Designing a minibinder against a DUF6314 domain-containing protein

The target, from a DUF6314 domain-containing protein of Rhodobacterales: MTWPETLEINDFLGGWHLSRVIDDRYAGQRGTLEGAAEITRDGSRYIYREQGTLSLGGQVMQAARQYLWHPLPGGVDVRFEDGRRFHRIDLSGATTGDTHACSPDMYRVNYDFAGWPEWRALWRVGGPRKDYEMVTVYRR

The starting minibinder, 65 residues long: MSEIEELKELLKSLKDYANRFKVYRDKNGKIVVEVSLVDDDEPEVERALAEWVRKNGKRLTLRFI

Co-folded model of the target and the binder:
Amino acid sequence: MTWPETLEINDFLGGWHLSRVIDDRYAGQRGTLEGAAEITRDGSRYIYREQGTLSLGGQVMQAARQYLWHPLPGGVDVRFEDGRRFHRIDLSGATTGDTHACSPDMYRVNYDFAGWPEWRALWRVGGPRKDYEMVTVYRR
Amino acid sequence: MSEIEELKELLKSLKDYANRFKVYRDKNGKIVVEVSLVDDDEPEVERALAEWVRKNGKRLTLRFI
Repeated sequence: MTWPETLEINDFLGGWHLSRVIDDRYAGQRGTLEGAAEITRDGSRYIYREQGTLSLGGQVMQAARQYLWHPLPGGVDVRFEDGRRFHRIDLSGATTGDTHACSPDMYRVNYDFAGWPEWRALWRVGGPRKDYEMVTVYRR
Repeated sequence: MSEIEELKELLKSLKDYANRFKVYRDKNGKIVVEVSLVDDDEPEVERALAEWVRKNGKRLTLRFI
């Protein structure tokens, strides 16, 4: 299997189907999100939007989230909607990782682009009242 | 109290997890909860809202801002 050697932020533009599994070990619950993400250009930056049906504890809600994506050489600087730093996506390899500390919690993410255009994000989050993993699979 | 007022009180009780919130009905009458989180992600908010949905049998939309 060959992955793209030169992924760039523009390769992500457009719509994606997403499936997410949330394994919340602190609460002893499993959740899922089924929906869509879209990355669009907004001047010198990009907007990541996602929305879908969140299933948690036997209940469903619509859930939506937005991040700002700023281009970097070989990567993406991901920020919250209010501009606070979140993490970086390294596009220089088929699998990459970053950590984000928000004391007392630690957020670890791994991206996997080896099956492009299918790509994955694995989040592992730990803290005094947090212990969960999320796997998100994006497809187009 | 109304559903909007109940949700506002619930979110006030979660002030350790949410900086700001809005609760309103959109133009289609759907209840929307917008929250700005204290931490980067606060599963306690999602769990509390899911429990509210269970108790009330109502639909809502959760937006992280």

The site lay mostly on the target's strands. The binder's strand 3 paired with the backbone of target Q62 and A64, and its helix 2 rested against target L54, Q59 and M61. An acidic binder loop, D39 to E42, reached into an area where the target offered both aromatic side chains (F80, Y107, Y132) and basic ones (R65, R84, K130).

All structures and outcomes here were computed, not measured. Each design made one substitution in the template, meaning the best binder up to that point.

R54->K was predicted to leave affinity about as it was. In helix 2, lysine leaned on target Q59 as arginine had, and both offer a long, positively charged side chain. The starting sequence remained the template.

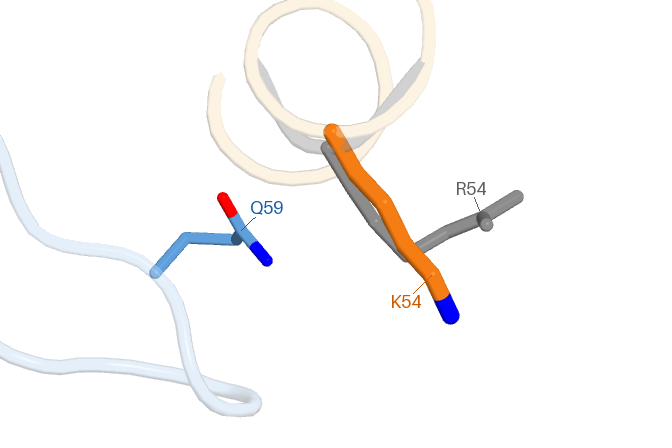
R54->K beside target Q59, with the old side chain in gray, the new one in orange and the target in blue. Each close-up shows one of several predicted models, with close polar atoms joined by dashes; a bond that most other predictions lack is treated as absent in the text.

The E42->T variant probably bound worse, according to the prediction. This loop glutamate had formed a salt bridge with target K130, whereas the short, neutral threonine hydrogen-bonded to target R65. Binder D39 also lost its bridge to that lysine, so weaker charge pairing may have contributed.

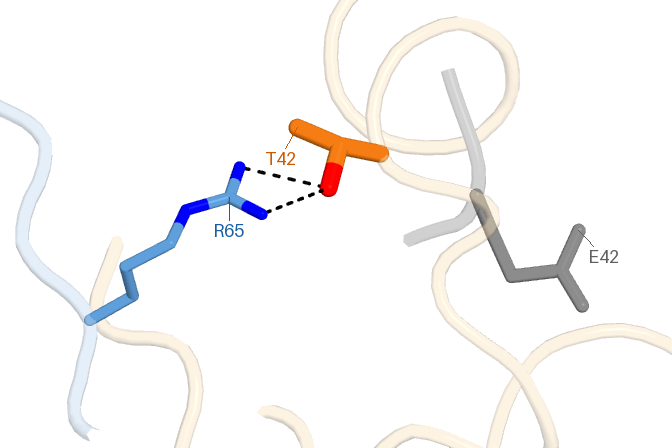
E42->T with target R65, the old binder overlaid on the new pose.

In silico, D41->H lowered affinity. The loop aspartate had made a salt bridge with target R65, a hydrogen bond to target Y132 and backbone hydrogen bonds to target Y107 and K130. Histidine only grazed target Y107. A bulkier, mostly neutral ring was presumably a poor stand-in for a carboxylate beside an arginine.

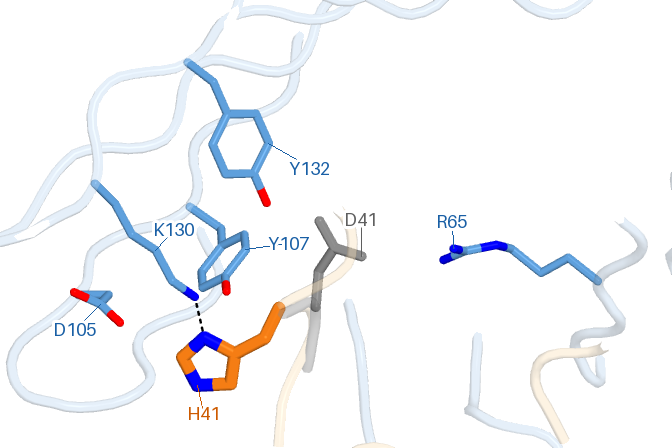
D41->H among target R65, D105, Y107, K130 and Y132.

The predicted effect of D41->I was weaker binding. Isoleucine lay against target R65 and made a backbone hydrogen bond to target Y132, but it could not form the salt bridge. Together with histidine, it suggested that this position needed a negative charge.

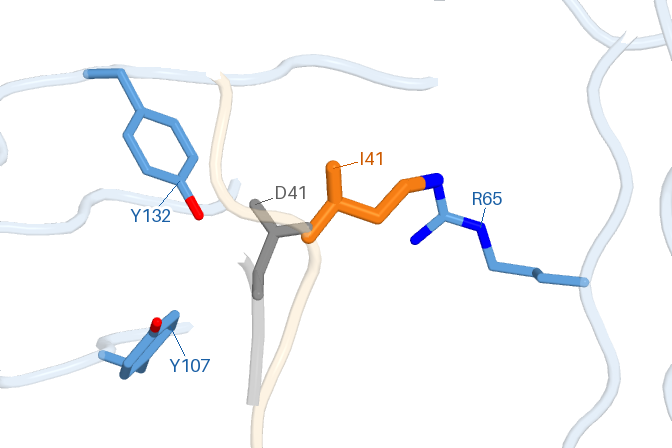
D41->I with target R65, Y107 and Y132.

In the modelled complex, L60->V was an affinity-reducing change. This residue, just before strand 3, kept its backbone pairing with target Q62 but no longer touched target M61. Valine is a carbon shorter than leucine and probably could not reach the methionine.

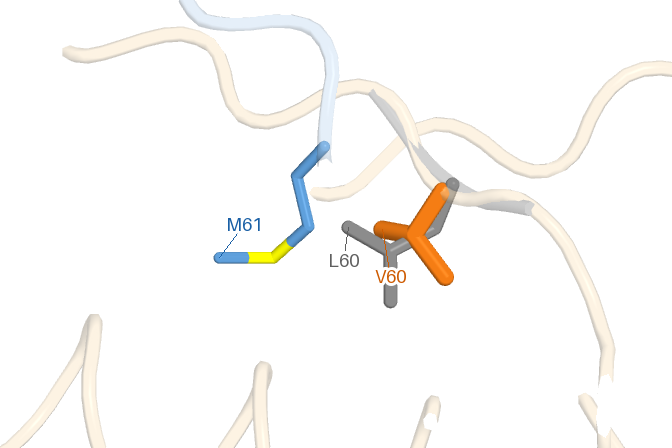
L60->V beside target M61.

With P43->L, recognition of the target was expected to continue much as before. Proline, at the start of helix 2, had rested on target Y132, and leucine reached target I22, D24 and L56 as well. The neighboring binder loop gained some polar contacts and lost others. The wider contact brought no clear benefit, and proline stayed.

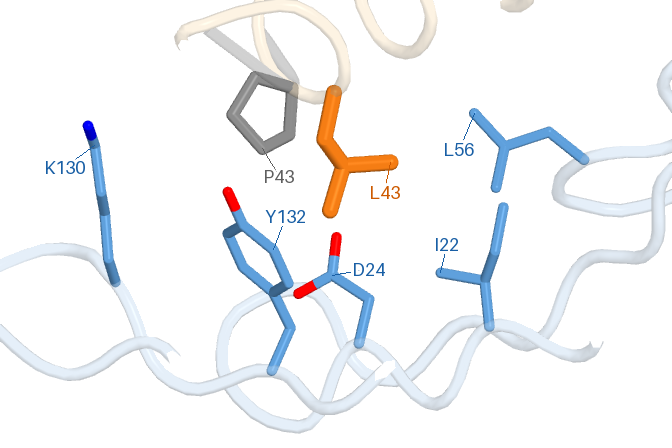
P43->L with target I22, D24, L56, K130 and Y132.

L62->Y left predicted affinity essentially as it was. In strand 3, tyrosine preserved the backbone pairing with target Q62 and A64 and added packing against target L54, M61, Q62 and A63. The backbone probably mattered most here, and the substitution was not kept.

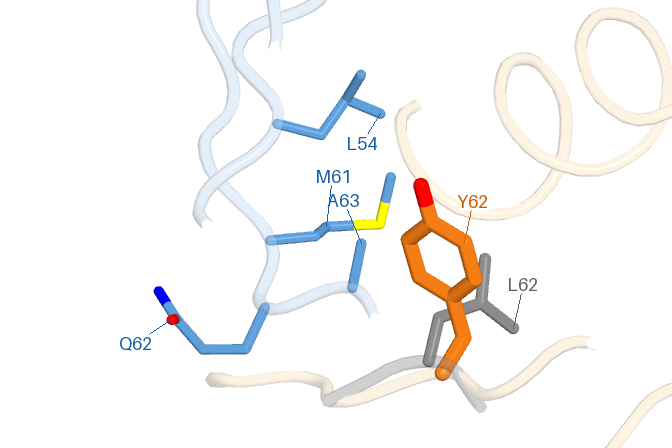
L62->Y with target L54, M61, Q62 and A63.

The E42->D variant was computed to bind worse. Aspartate retained the salt bridge to target K130 and added a backbone hydrogen bond to target Y132, but binder D40 lost touch with target H100 and C102, and binder D41 lost its backbone bond to target Y107. Keeping the charge was not enough, perhaps because the shorter side chain altered how the loop sat.

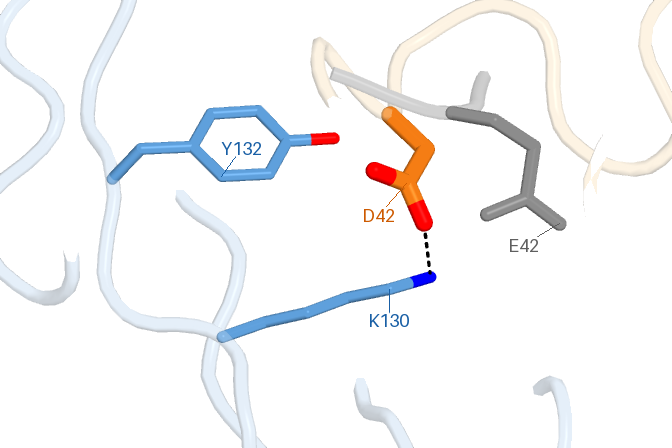
E42->D with target K130 and Y132.

In silico, S36->K raised affinity greatly, and this design became the template. Serine, in strand 2, had made no lasting contact with the target. Lysine lay along target R84 despite their shared positive charge, while binder L37 settled against target Y67 and F80 and made a backbone hydrogen bond to target R84. Binder D40 gave up target F80, H100 and C102. Lysine has a long hydrocarbon stem that can pack while its charged tip points away, and this may have helped reseat the loop.

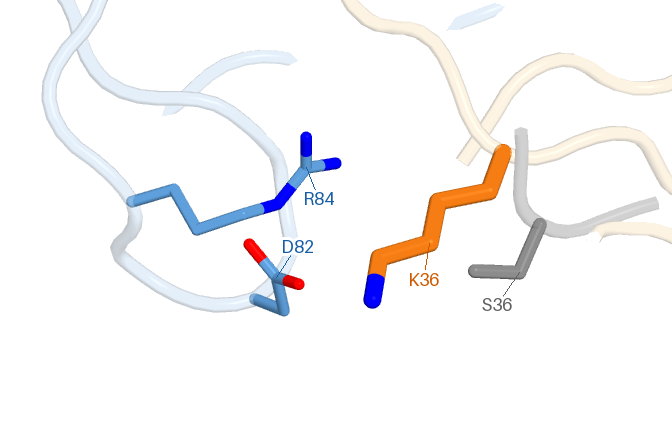
S36->K with target D82 and R84.

The expected effect of P43->L on this new template was much weaker binding. Proline had touched target D24 and Y132, and leucine added target I22, which hardly explained the decline. Farther away, binder K36 left target R84 for a salt bridge with target D82. A substitution tolerated earlier may have been incompatible with the new loop arrangement.

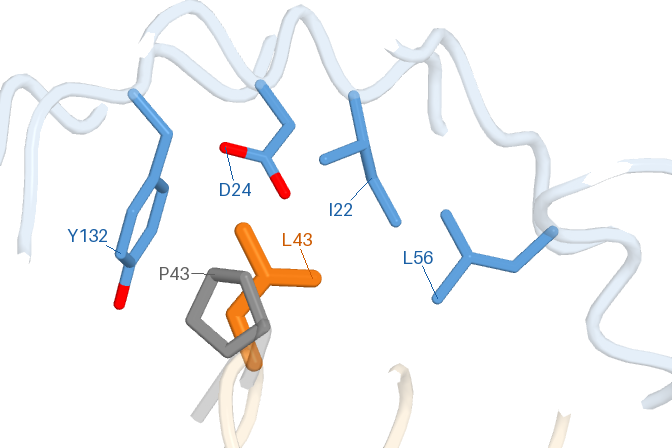
P43->L with target I22, D24, L56 and Y132.

D41->H, modelled on the K36 template, was a strongly affinity-reducing change. Aspartate had bridged to target R65 and lain against target Y132 and M134, while histidine merely brushed target Y107 and K130. Binder E46 picked up a bridge to the arginine, apparently without making up the loss.

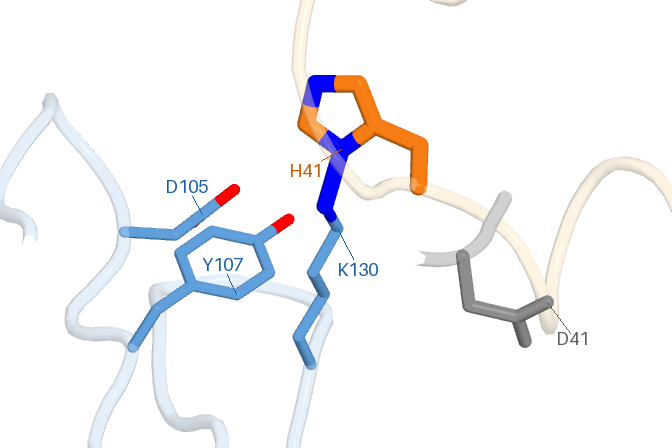
D41->H with target D105, Y107 and K130, the old binder overlaid on the new pose.

With K36->R, recognition was predicted to deteriorate sharply. Arginine formed a salt bridge with target D82 and stayed near the positive charge of target R84 without lying against it. Binder L37 lost its contacts with target Y67, F80 and R84. Positive charge alone therefore seemed not to account for the benefit of lysine.

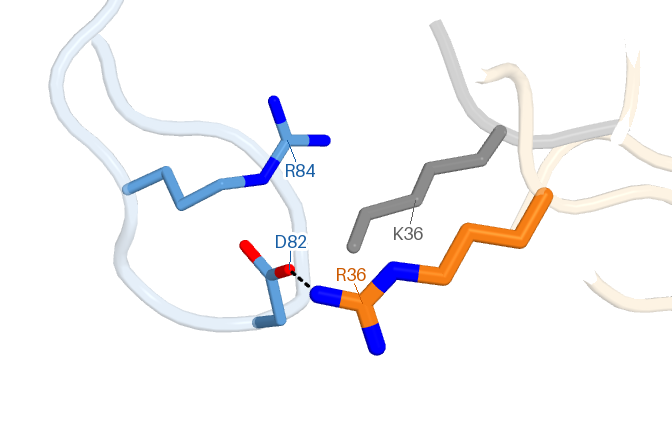
K36->R with target D82 and R84.

V53->I left computed affinity about the same. In helix 2, valine had touched target Q59, and the larger isoleucine also reached target M61. This small addition of hydrophobic contact was tolerated but was not carried forward.

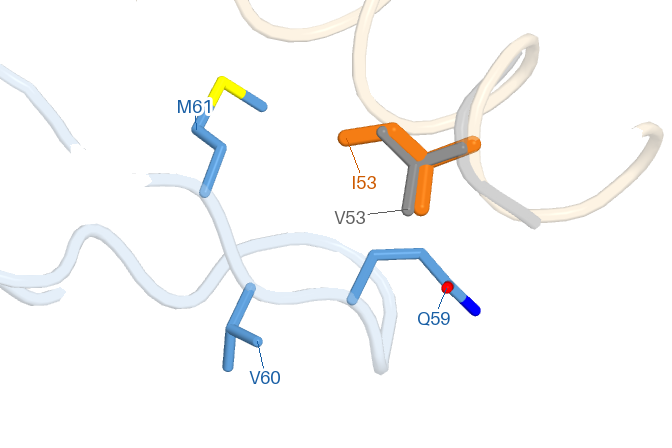
V53->I with target Q59, V60 and M61.

The D39->G variant was predicted to bind better, and it became the template, with K36 retained. The loop aspartate had bridged to target K130 and touched target V125, but it also sat against the like-charged target D105. Glycine made only glancing contact with target F80, F86, H100 and Y107, and binder V38 gained a backbone hydrogen bond to target H100. Relief of repulsion, or glycine's freer backbone, may have outweighed the lost salt bridge.

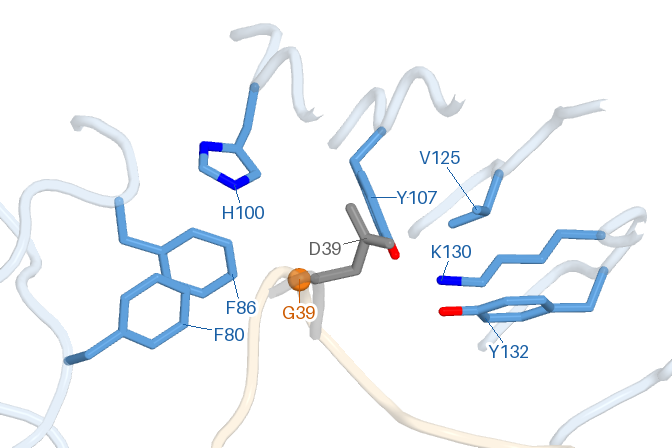
D39->G among target F80, F86, H100, Y107, V125, K130 and Y132.

In silico, V38->K lowered affinity. Like valine, lysine at this loop position made a backbone hydrogen bond to target H100 and touched target C102, so the contacts did not explain the result.

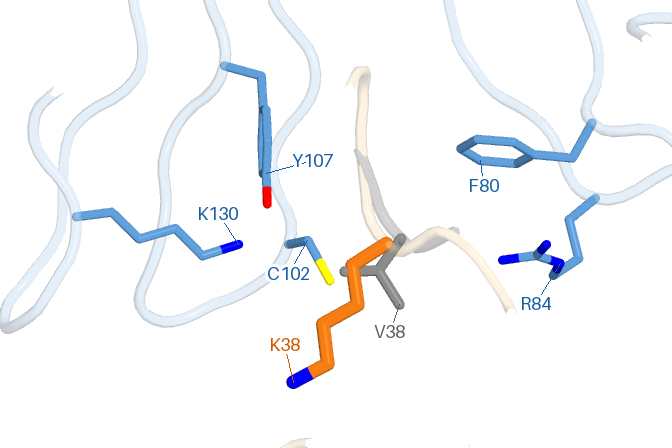
V38->K with target F80, R84, C102, Y107 and K130.

The predicted effect of E42->V was far weaker binding. In this template glutamate only skimmed target K130, and valine scarcely met target Y132. Binder D40, however, shifted from target Y132 to new polar contacts with target R65, Y67 and W123. As with threonine and aspartate, the cost may have come through rearrangement of the neighboring loop residues.

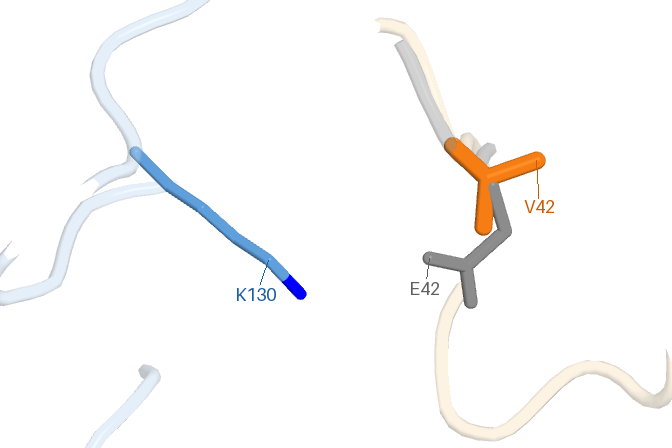
E42->V beside target K130.

P43->L, made on the template carrying K36 and G39, was a strongly affinity-reducing change in the model. Leucine extended the contact from target Y132 to target I22 and D24, but binder K36 again stopped packing against target R84 and paired with target D82. Along helix 2, binder A50 lost target L56 and binder V53 lost target Q59. Proline's rigidity plausibly mattered more once the loop had been reseated.

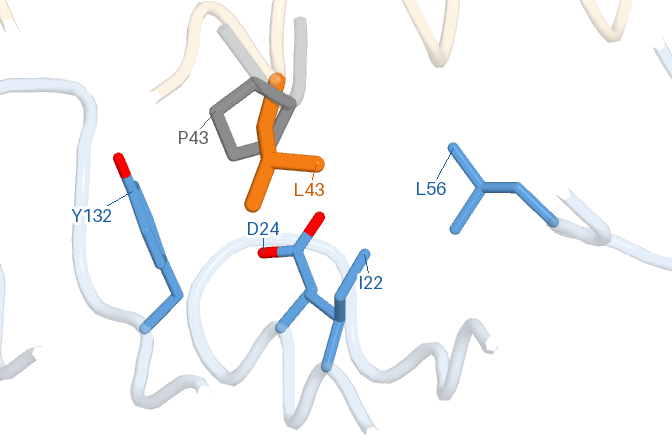
P43->L among target I22, D24, L56 and Y132.

With D40->V, recognition was expected to continue roughly unaltered. Valine kept the backbone hydrogen bond to target R65 and the packing against target W123, Y132 and M134. It lost the hydrogen bond to target Y132 but reached target F86 and Y107, while binder L37 parted from target Y67. Hydrophobic contact apparently offset the losses in this aromatic setting, and the template stood.

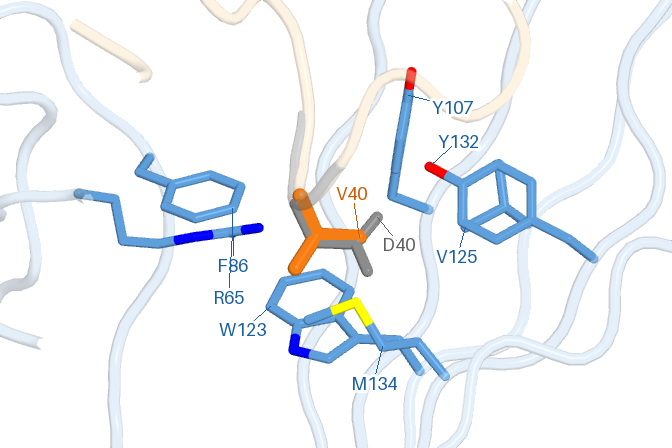
D40->V among target R65, F86, Y107, W123, V125, Y132 and M134.

The best design overall carried S36->K and D39->G and was predicted to bind far better than the start, with a confidently modelled interface: MSEIEELKELLKSLKDYANRFKVYRDKNGKIVVEVKLVGDDEPEVERALAEWVRKNGKRLTLRFI

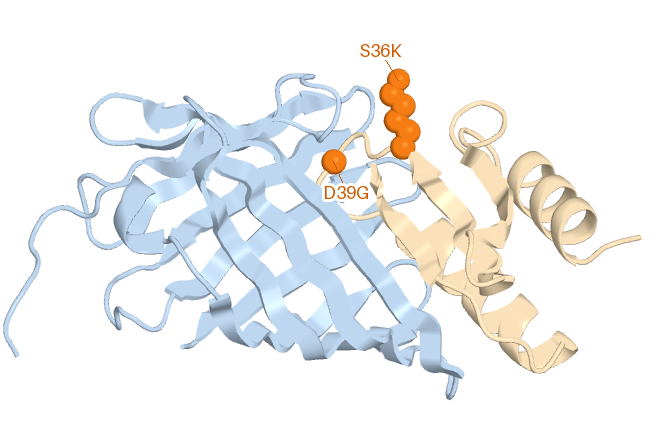
The whole final complex, with the target in pale blue, the binder in pale orange and the substitutions S36->K and D39->G as orange spheres.

The predictions favored a binder whose segment from position 36 to 43 fitted closely into the target's aromatic and basic area. They preferred lysine at 36, lying along target R84, glycine at 39 in place of an acid near target D105, and aspartate at 41, paired with target R65. They also favored keeping binder V38, E42 and P43, the latter two probably for their influence on the loop's shape. Binder position 40 accepted either aspartate or valine.

Elsewhere, the modelled interface rested on strand 3 pairing with target Q62 and A64, on a leucine at binder position 60 long enough to reach target M61, and on helix 2, where binder R47 bridged to target D24. Extra bulk at binder positions 53 and 62 made little difference. The predictions argued against removing the charge at binder position 41, shortening 60, or placing lysine at 38 or leucine at 43 in the improved binder. They also warned against assuming that similar residues were interchangeable, since both K36->R and E42->D kept their charge and still lowered predicted affinity.